The target is glutaredoxin from Salipaludibacillus: MESKLIVYTSNGCPYCKQVGEFLEDNHAEFEERNISENKDFFREWKAANAMGTPLTCFGEMQVLGCNEKKLREMIKVSKKKQA

The starting binder is a nanobody, numbered sequentially along its chain: QVKLEESGGGLVQAGRSLRLSCAASEHLSSFLSVGWFRQAPGKERESVAVIYILYGETSYADSVKGRFTISRDNAKKTLYLQMNSLKPEDTAVYYCAAHSSSRKDGLSWGQGTQVTVSS

Modelled complex:
Amino acid sequence: MESKLIVYTSNGCPYCKQVGEFLEDNHAEFEERNISENKDFFREWKAANAMGTPLTCFGEMQVLGCNEKKLREMIKVSKKKQA
Amino acid sequence: QVKLEESGGGLVQAGRSLRLSCAASEHLSSFLSVGWFRQAPGKERESVAVIYILYGETSYADSVKGRFTISRDNAKKTLYLQMNSLKPEDTAVYYCAAHSSSRKDGLSWGQGTQVTVSS
Repeated sequence: MESKLIVYTSNGCPYCKQVGEFLEDNHAEFEERNISENKDFFREWKAANAMGTPLTCFGEMQVLGCNEKKLREMIKVSKKKQA
Repeated sequence: QVKLEESGGGLVQAGRSLRLSCAASEHLSSFLSVGWFRQAPGKERESVAVIYILYGETSYADSVKGRFTISRDNAKKTLYLQMNSLKPEDTAVYYCAAHSSSRKDGLSWGQGTQVTVSS
């Protein structure tokens, strides 16, 4: 019931900014978790079998990189559940 | 654009060893992570071994722990996979992969190198 969008980011990641802007432009609330500056976030990200950033997560859904089509699909699901 | 080129695959008898190499077009330290994946016929591509550059940690698939070792030579911009005690179930196309901040979709992939392990 209280799922939220999480974006795992790293330092020096230009597509991390683009995903954040994309989510904001689509009025999606999200939390940024920088794995370069917080080892607990790195461990979460590693446990998700991720290899890269940005990694956008909502529940079990994951989108690696700046894939606008998949991000729109995730946003649509998230708005139904966050409402 | 990051370029990755695998080499060292081939046909080998079970119980023997192979060493795979992956030559990168840039320093390995510029990546967030770099590793080896494999895909057997009719199966999904799976992670084999990864170096997480950020904190210097590694991970291995359970099926290869104790037999495979990932390593790197930063001066040569080369990633290695030492594969010991090979089994027929290790037969697959092996891919080198790296995360680069220059890629919108997150990962750069090599072309793959075939490893075939005969009984």

Nothing here was measured in an experiment: all structures and binding effects are computational predictions.

What happens with K104G and G106Y in the binder's CDR3? K104 lies against the target's Y15 and C66, sharing a backbone hydrogen bond with C66, while G106 has no lasting contact. The variant is predicted to bind worse. G104 only grazes Y15, and Y106 finds no steady partner. The binder's D105 now bonds to the C66 backbone, but the rearranged loop apparently does not make up for what is lost.

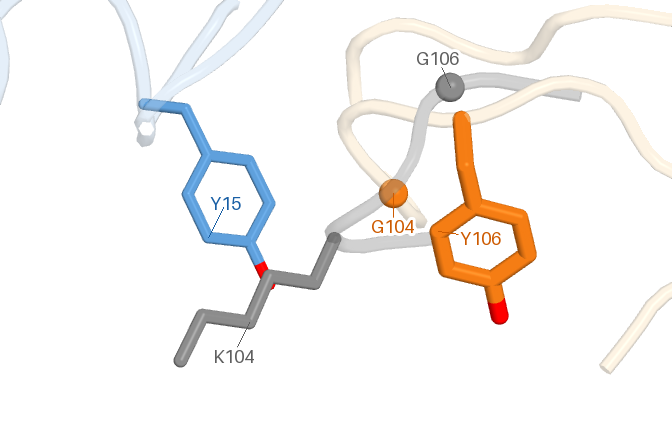
K104G and G106Y near target Y15, with the old binder overlaid on the new pose, old side chains in gray, new ones in orange and target residues in blue. These views use one predicted model apiece and draw its polar contacts as dashes; the text goes by what most predictions agree on, which may be fewer bonds.

What about K104P alone, at the same spot beside target Y15 and C66? This edit is predicted to diminish binding. Proline still rests on Y15 but loses C66, hydrogen bond included. Its short, rigid ring may be a poor substitute for lysine's reach.

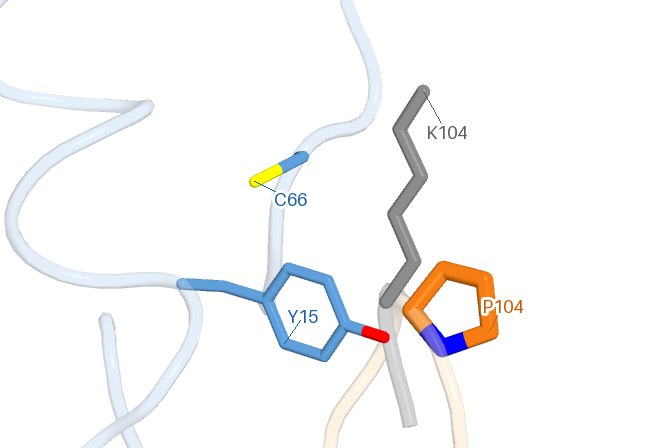
K104P with target Y15 and C66.

How does H99F fare in CDR3? H99 sits against the target's G52 and T53 and hydrogen-bonds to the T53 backbone. The variant is predicted to bind better and becomes the current lead. F99 gives up that bond but extends its contacts to target M51 and L64, suggesting that this greasy patch prefers a nonpolar ring. The binder's K104 also loses its bond to C66, so that bond is evidently not essential.

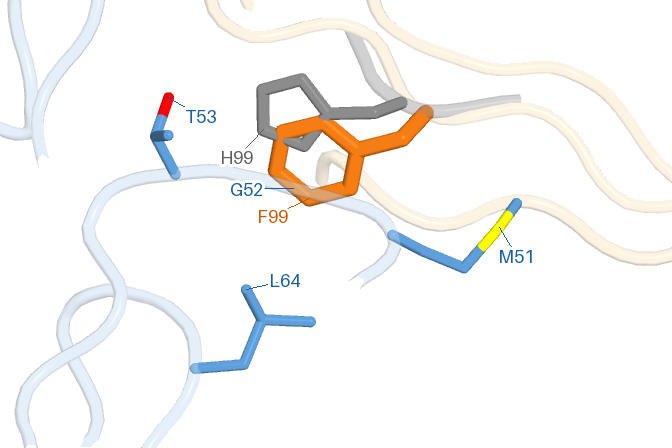
H99F with target M51, G52, T53 and L64.

What do G35N in CDR1 and A97V in CDR3 do together? Both original residues are small and only brush the target's M51. The pair is predicted to destabilize the complex sharply. The replacements still hardly reach M51, while the binder's S33 and V50 lose contact with it and its Y52 loses a hydrogen bond to the target's A50 backbone. Added bulk may displace these neighbors, though either edit could be responsible.

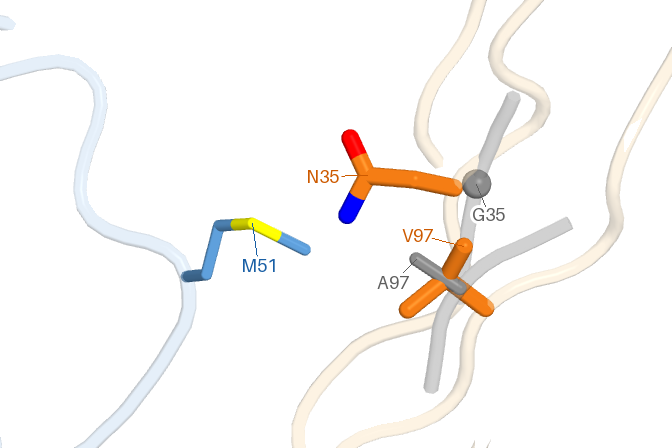
A97V and G35N with target M51.

How does CDR3 respond to S102L and K104Y? S102 skims the target's G12, P14 and Y15, and K104 leans on Y15. The variant is predicted to bind worse than the current lead. Y104 keeps the Y15 contact, and L102 remains peripheral. Elsewhere, the binder's S101 loses a hydrogen bond to target G12, and its L32 slips off target I35. The larger side chains seem to disturb the fit without adding partners.

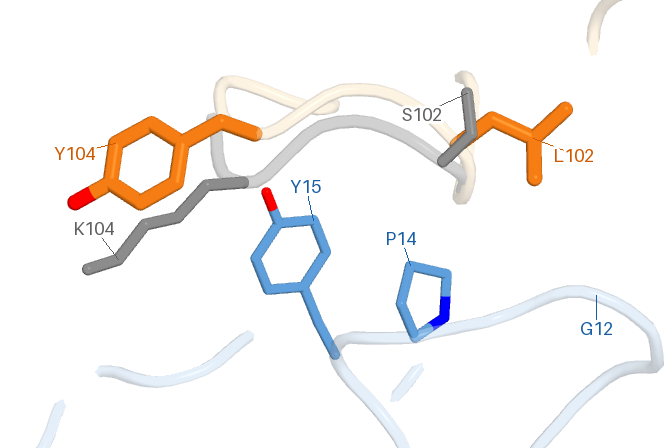
K104Y and S102L with target G12, P14 and Y15.

What follows from L32N and S33P in CDR1? L32 nestles among the target's I35, W45, G52 and T53, while S33 touches M51 and hydrogen-bonds to its backbone. Binding is predicted to be far worse, and no reliable pose emerges. Asparagine is a polar replacement in a largely nonpolar site, and proline removes serine's hydrogen-bond donors. Either could plausibly do the damage.

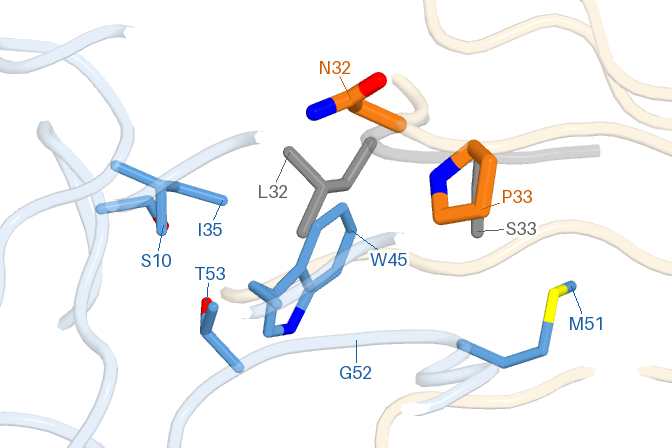
L32N and S33P with target S10, I35, W45, M51, G52 and T53.

Does S59P matter, at a CDR2 position that only grazes the target's K46? It is predicted to diminish binding. P59 is just as marginal a contact, but the neighboring binder residue T58 loses its backbone hydrogen bond to K46. Proline may be altering the local backbone shape.

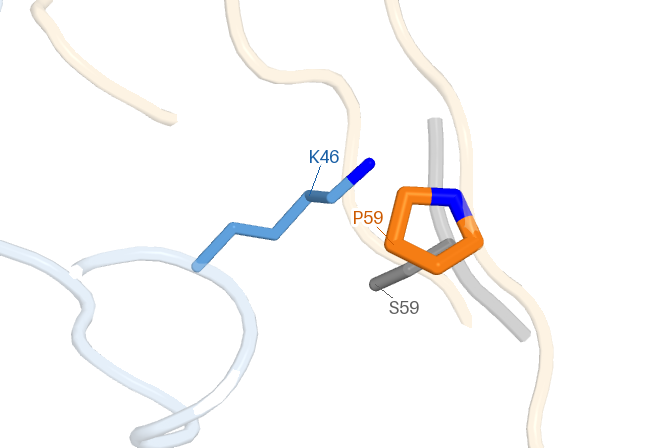
S59P with target K46.

What comes of Y52G in CDR2 with S101G in CDR3? Y52 lies against the target's F42, W45 and K46 and bonds to the A50 backbone. S101 touches target C13 and bonds to the G12 backbone. The variant is predicted to bind far worse, with no trustworthy placement on the target. Stripping a large ring from an aromatic cluster is a likely cause, although two new glycines could also loosen the loops.

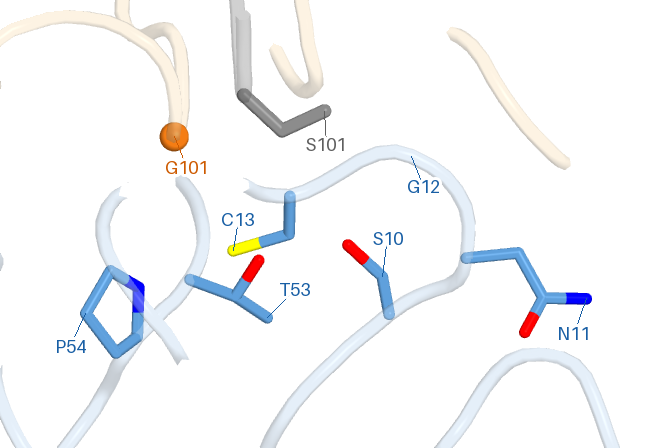
S101G with target S10, N11, G12, C13, T53 and P54.

How do S33L in CDR1 and L54P in CDR2 play out? S33 contacts and hydrogen-bonds to the target's M51, and L54 rests on the target's I35 and S36. The edits are predicted to diminish binding severely. L33 still touches M51 but lacks the bond, and the binder's P54 makes no steady contact. Binder residues L32, V50 and Y52 each lose an interaction too, suggesting a disturbance across both loops.

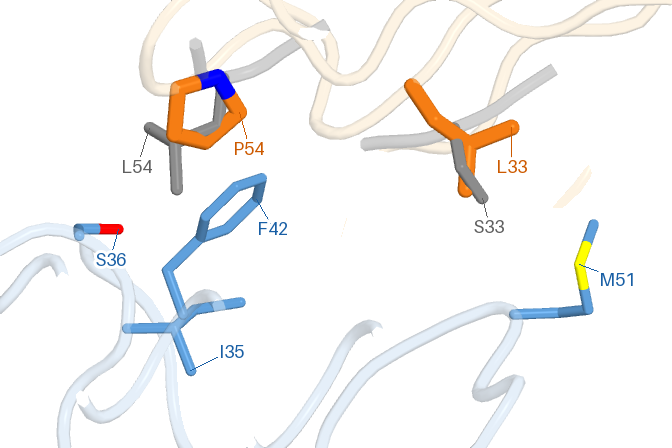
L54P and S33L with target I35, S36, F42 and M51.

What about L54I and Y55L, side by side in CDR2? L54 covers the target's I35 and S36, while Y55 hydrogen-bonds to their backbones and lies against K39 and F42. The variant is predicted to bind far worse. I54 has no lasting contact, L55 retains only F42, and the binder's L32 and Y52 also lose interactions. Both replacements are hydrophobic, so shape probably matters here as well as greasiness.

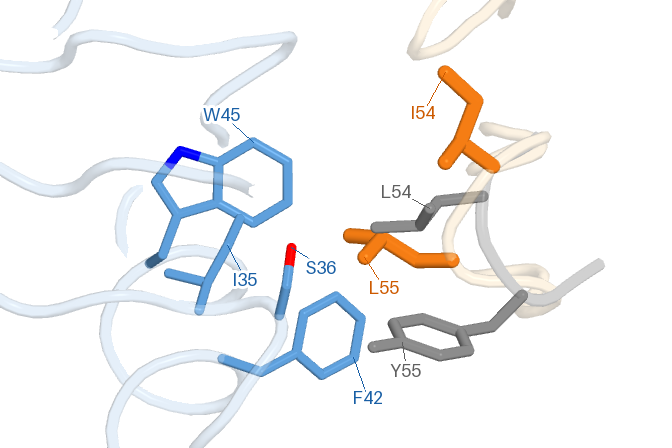
Y55L and L54I near target I35, S36, F42 and W45, with the old binder overlaid on the new pose.

What is the effect of Y55W with S101A? Y55 spans the target's I35, S36, K39 and F42, and S101 meets G12 and C13. Predicted binding is about unchanged, and the current lead stays. W55 keeps the K39 and F42 contacts and the bond to I35, while A101 keeps C13 but loses the bond to G12. Unless the effects cancel, position 55 accepts another aromatic ring and position 101 can do without its hydroxyl.

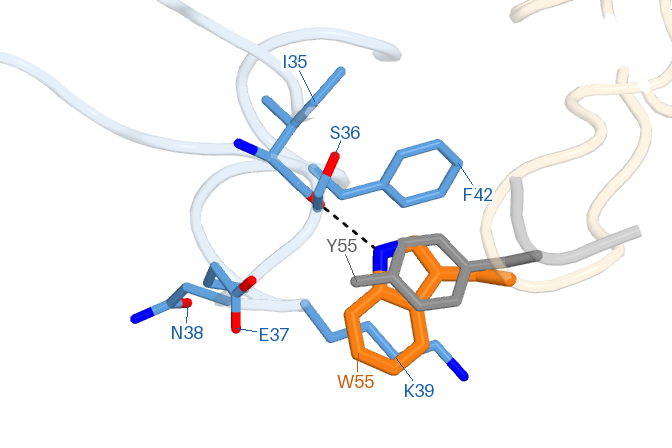
Y55W with target I35, S36, E37, N38, K39 and F42.

What happens when F99H restores the histidine, alongside S102A? F99 covers the target's M51, G52, T53 and L64, whereas S102 merely skims G12, P14 and Y15. The pair is predicted to destabilize the complex. H99 regains its bond to T53, and the binder's K104 its bond to target C66, but the ring's contacts with M51 and L64 disappear. A102 only brushes Y15. This fits the earlier sign that nonpolar contact at position 99 outweighs those bonds.

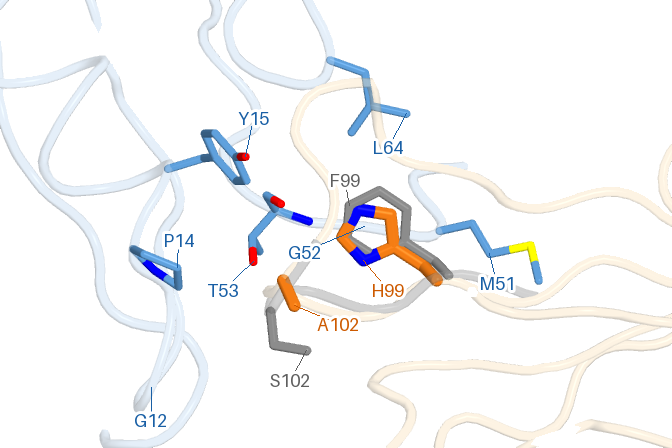
F99H and S102A with target G12, P14, Y15, M51, G52, T53 and L64.

How does CDR2 take Y52I and Y55D? Both tyrosines press on the target's F42, with Y52 also reaching W45, K46 and A50, and Y55 reaching I35, S36 and K39. The variant is predicted to bind far worse and has no dependable pose. Removing both rings probably dismantles the packing around F42, and a negative charge near K39 does not appear to compensate.

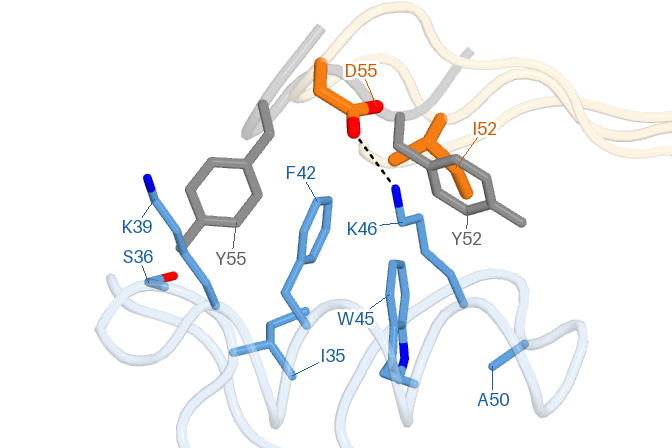
Y55D and Y52I with target I35, S36, K39, F42, W45, K46 and A50.

What do S101I and S102R bring to CDR3? S101 bonds to the target's G12 backbone and touches C13, while S102 sits loosely by G12, P14 and Y15. The pair is predicted to boost binding, and both edits join the current lead. I101 trades the hydrogen bond for packing against G12 and C13, and R102 only grazes Y15. Isoleucine's larger nonpolar surface is a plausible explanation, but neither edit is tested alone.

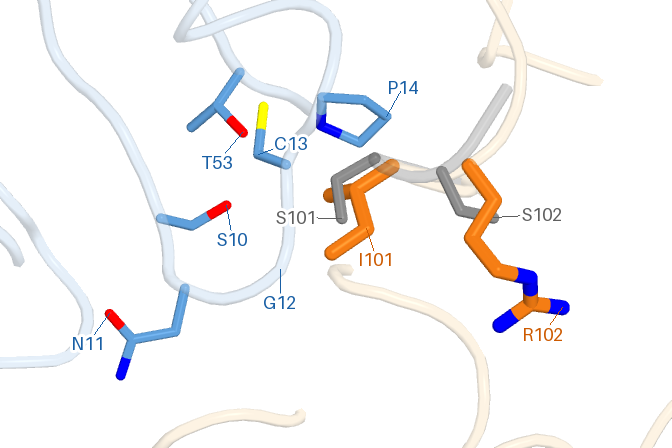
S101I and S102R with target S10, N11, G12, C13, P14 and T53.

What does Y55F change? Y55 hydrogen-bonds to the backbone of target I35 and S36 and rests on K39 and F42. The variant is predicted to bind about as well as the current lead, which keeps its tyrosine. F55 loses the bonds but holds both K39 and F42, and the binder's L54 now reaches F42 too. The ring appears to matter more than its hydroxyl.

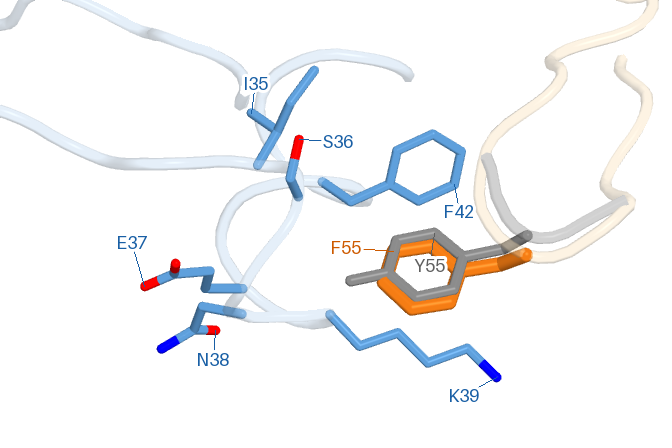
Y55F with target I35, S36, E37, N38, K39 and F42.

How do S29L and L32F fare in CDR1? S29 has no steady partner, and in the current lead L32 touches the target's W45, G52 and T53. The edits are predicted to stabilize the complex, and both are carried forward. F32 keeps those contacts and adds S10 and I35, while L29 still makes no lasting contact. The ring probably fills the site more fully, although a contribution from L29 cannot be excluded. The gain comes despite some losses, including the salt bridge from the binder's E57 to target R43.

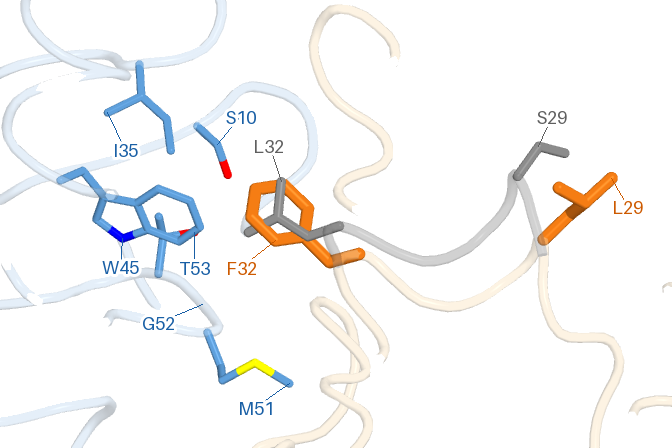
L32F and S29L with target S10, I35, W45, M51, G52 and T53.

What about S33T with Y55V? S33 touches and bonds to the target's M51, and Y55 spans I35, S36, K39 and F42. The variant is predicted to bind worse. T33 preserves serine's interactions, but V55 keeps only F42, and the binder's L54 loses its hold on target I35, S36 and F42. The contacts point to the missing ring as the likelier cause, in line with the other nonaromatic replacements at position 55.

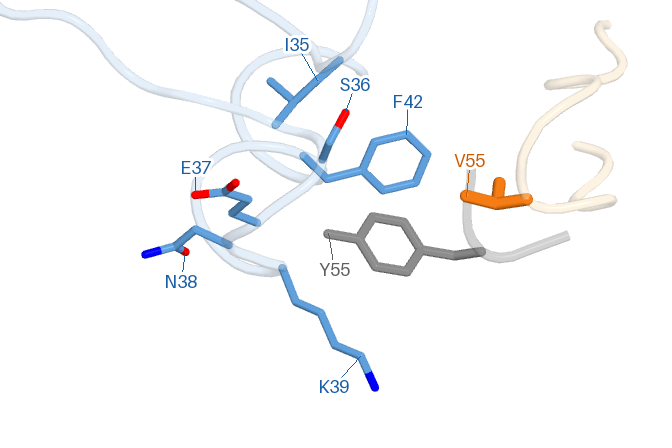
Y55V with target I35, S36, E37, N38, K39 and F42.

The best design carries S29L, L32F, H99F, S101I and S102R. It is predicted to bind far better than the starting nanobody, with a confidently modelled interface: QVKLEESGGGLVQAGRSLRLSCAASEHLLSFFSVGWFRQAPGKERESVAVIYILYGETSYADSVKGRFTISRDNAKKTLYLQMNSLKPEDTAVYYCAAFSIRRKDGLSWGQGTQVTVSS

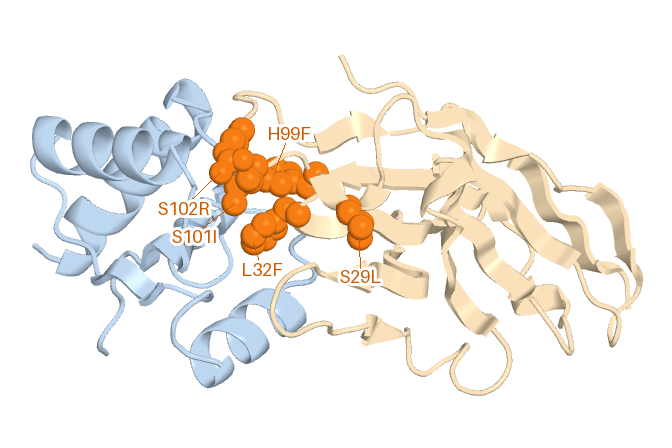
The final complex, with the target in pale blue, the binder in pale orange and side chains that differ from the start as orange spheres.

The predictions favor a binder that covers this target's nonpolar surfaces with well-fitting rings. Phenylalanine suits binder position 99, over the target's M51 and L64, and apparently position 32, between the target's I35, W45 and T53. Around the target's F42, they favor keeping the binder's Y52 and L54 and an aromatic residue at 55, with E57 forming salt bridges to target K39 and K46. The binder's F37, V50 and L107 surround target M51, while a small hydroxyl-bearing residue at 33 bonds to its backbone. In CDR3, the favored combination has I101 against target C13, R102 at the margin and K104 beside target Y15.

The predictions argue against proline at binder positions 59 and 104. Less directly, since these edits come in pairs, they also disfavor proline at 33 or 54, a polar residue at 32, extra bulk at 35 and 97, and losing the rings at 52 or 55. Several individual hydrogen bonds appear expendable, provided that close nonpolar packing is kept or extended.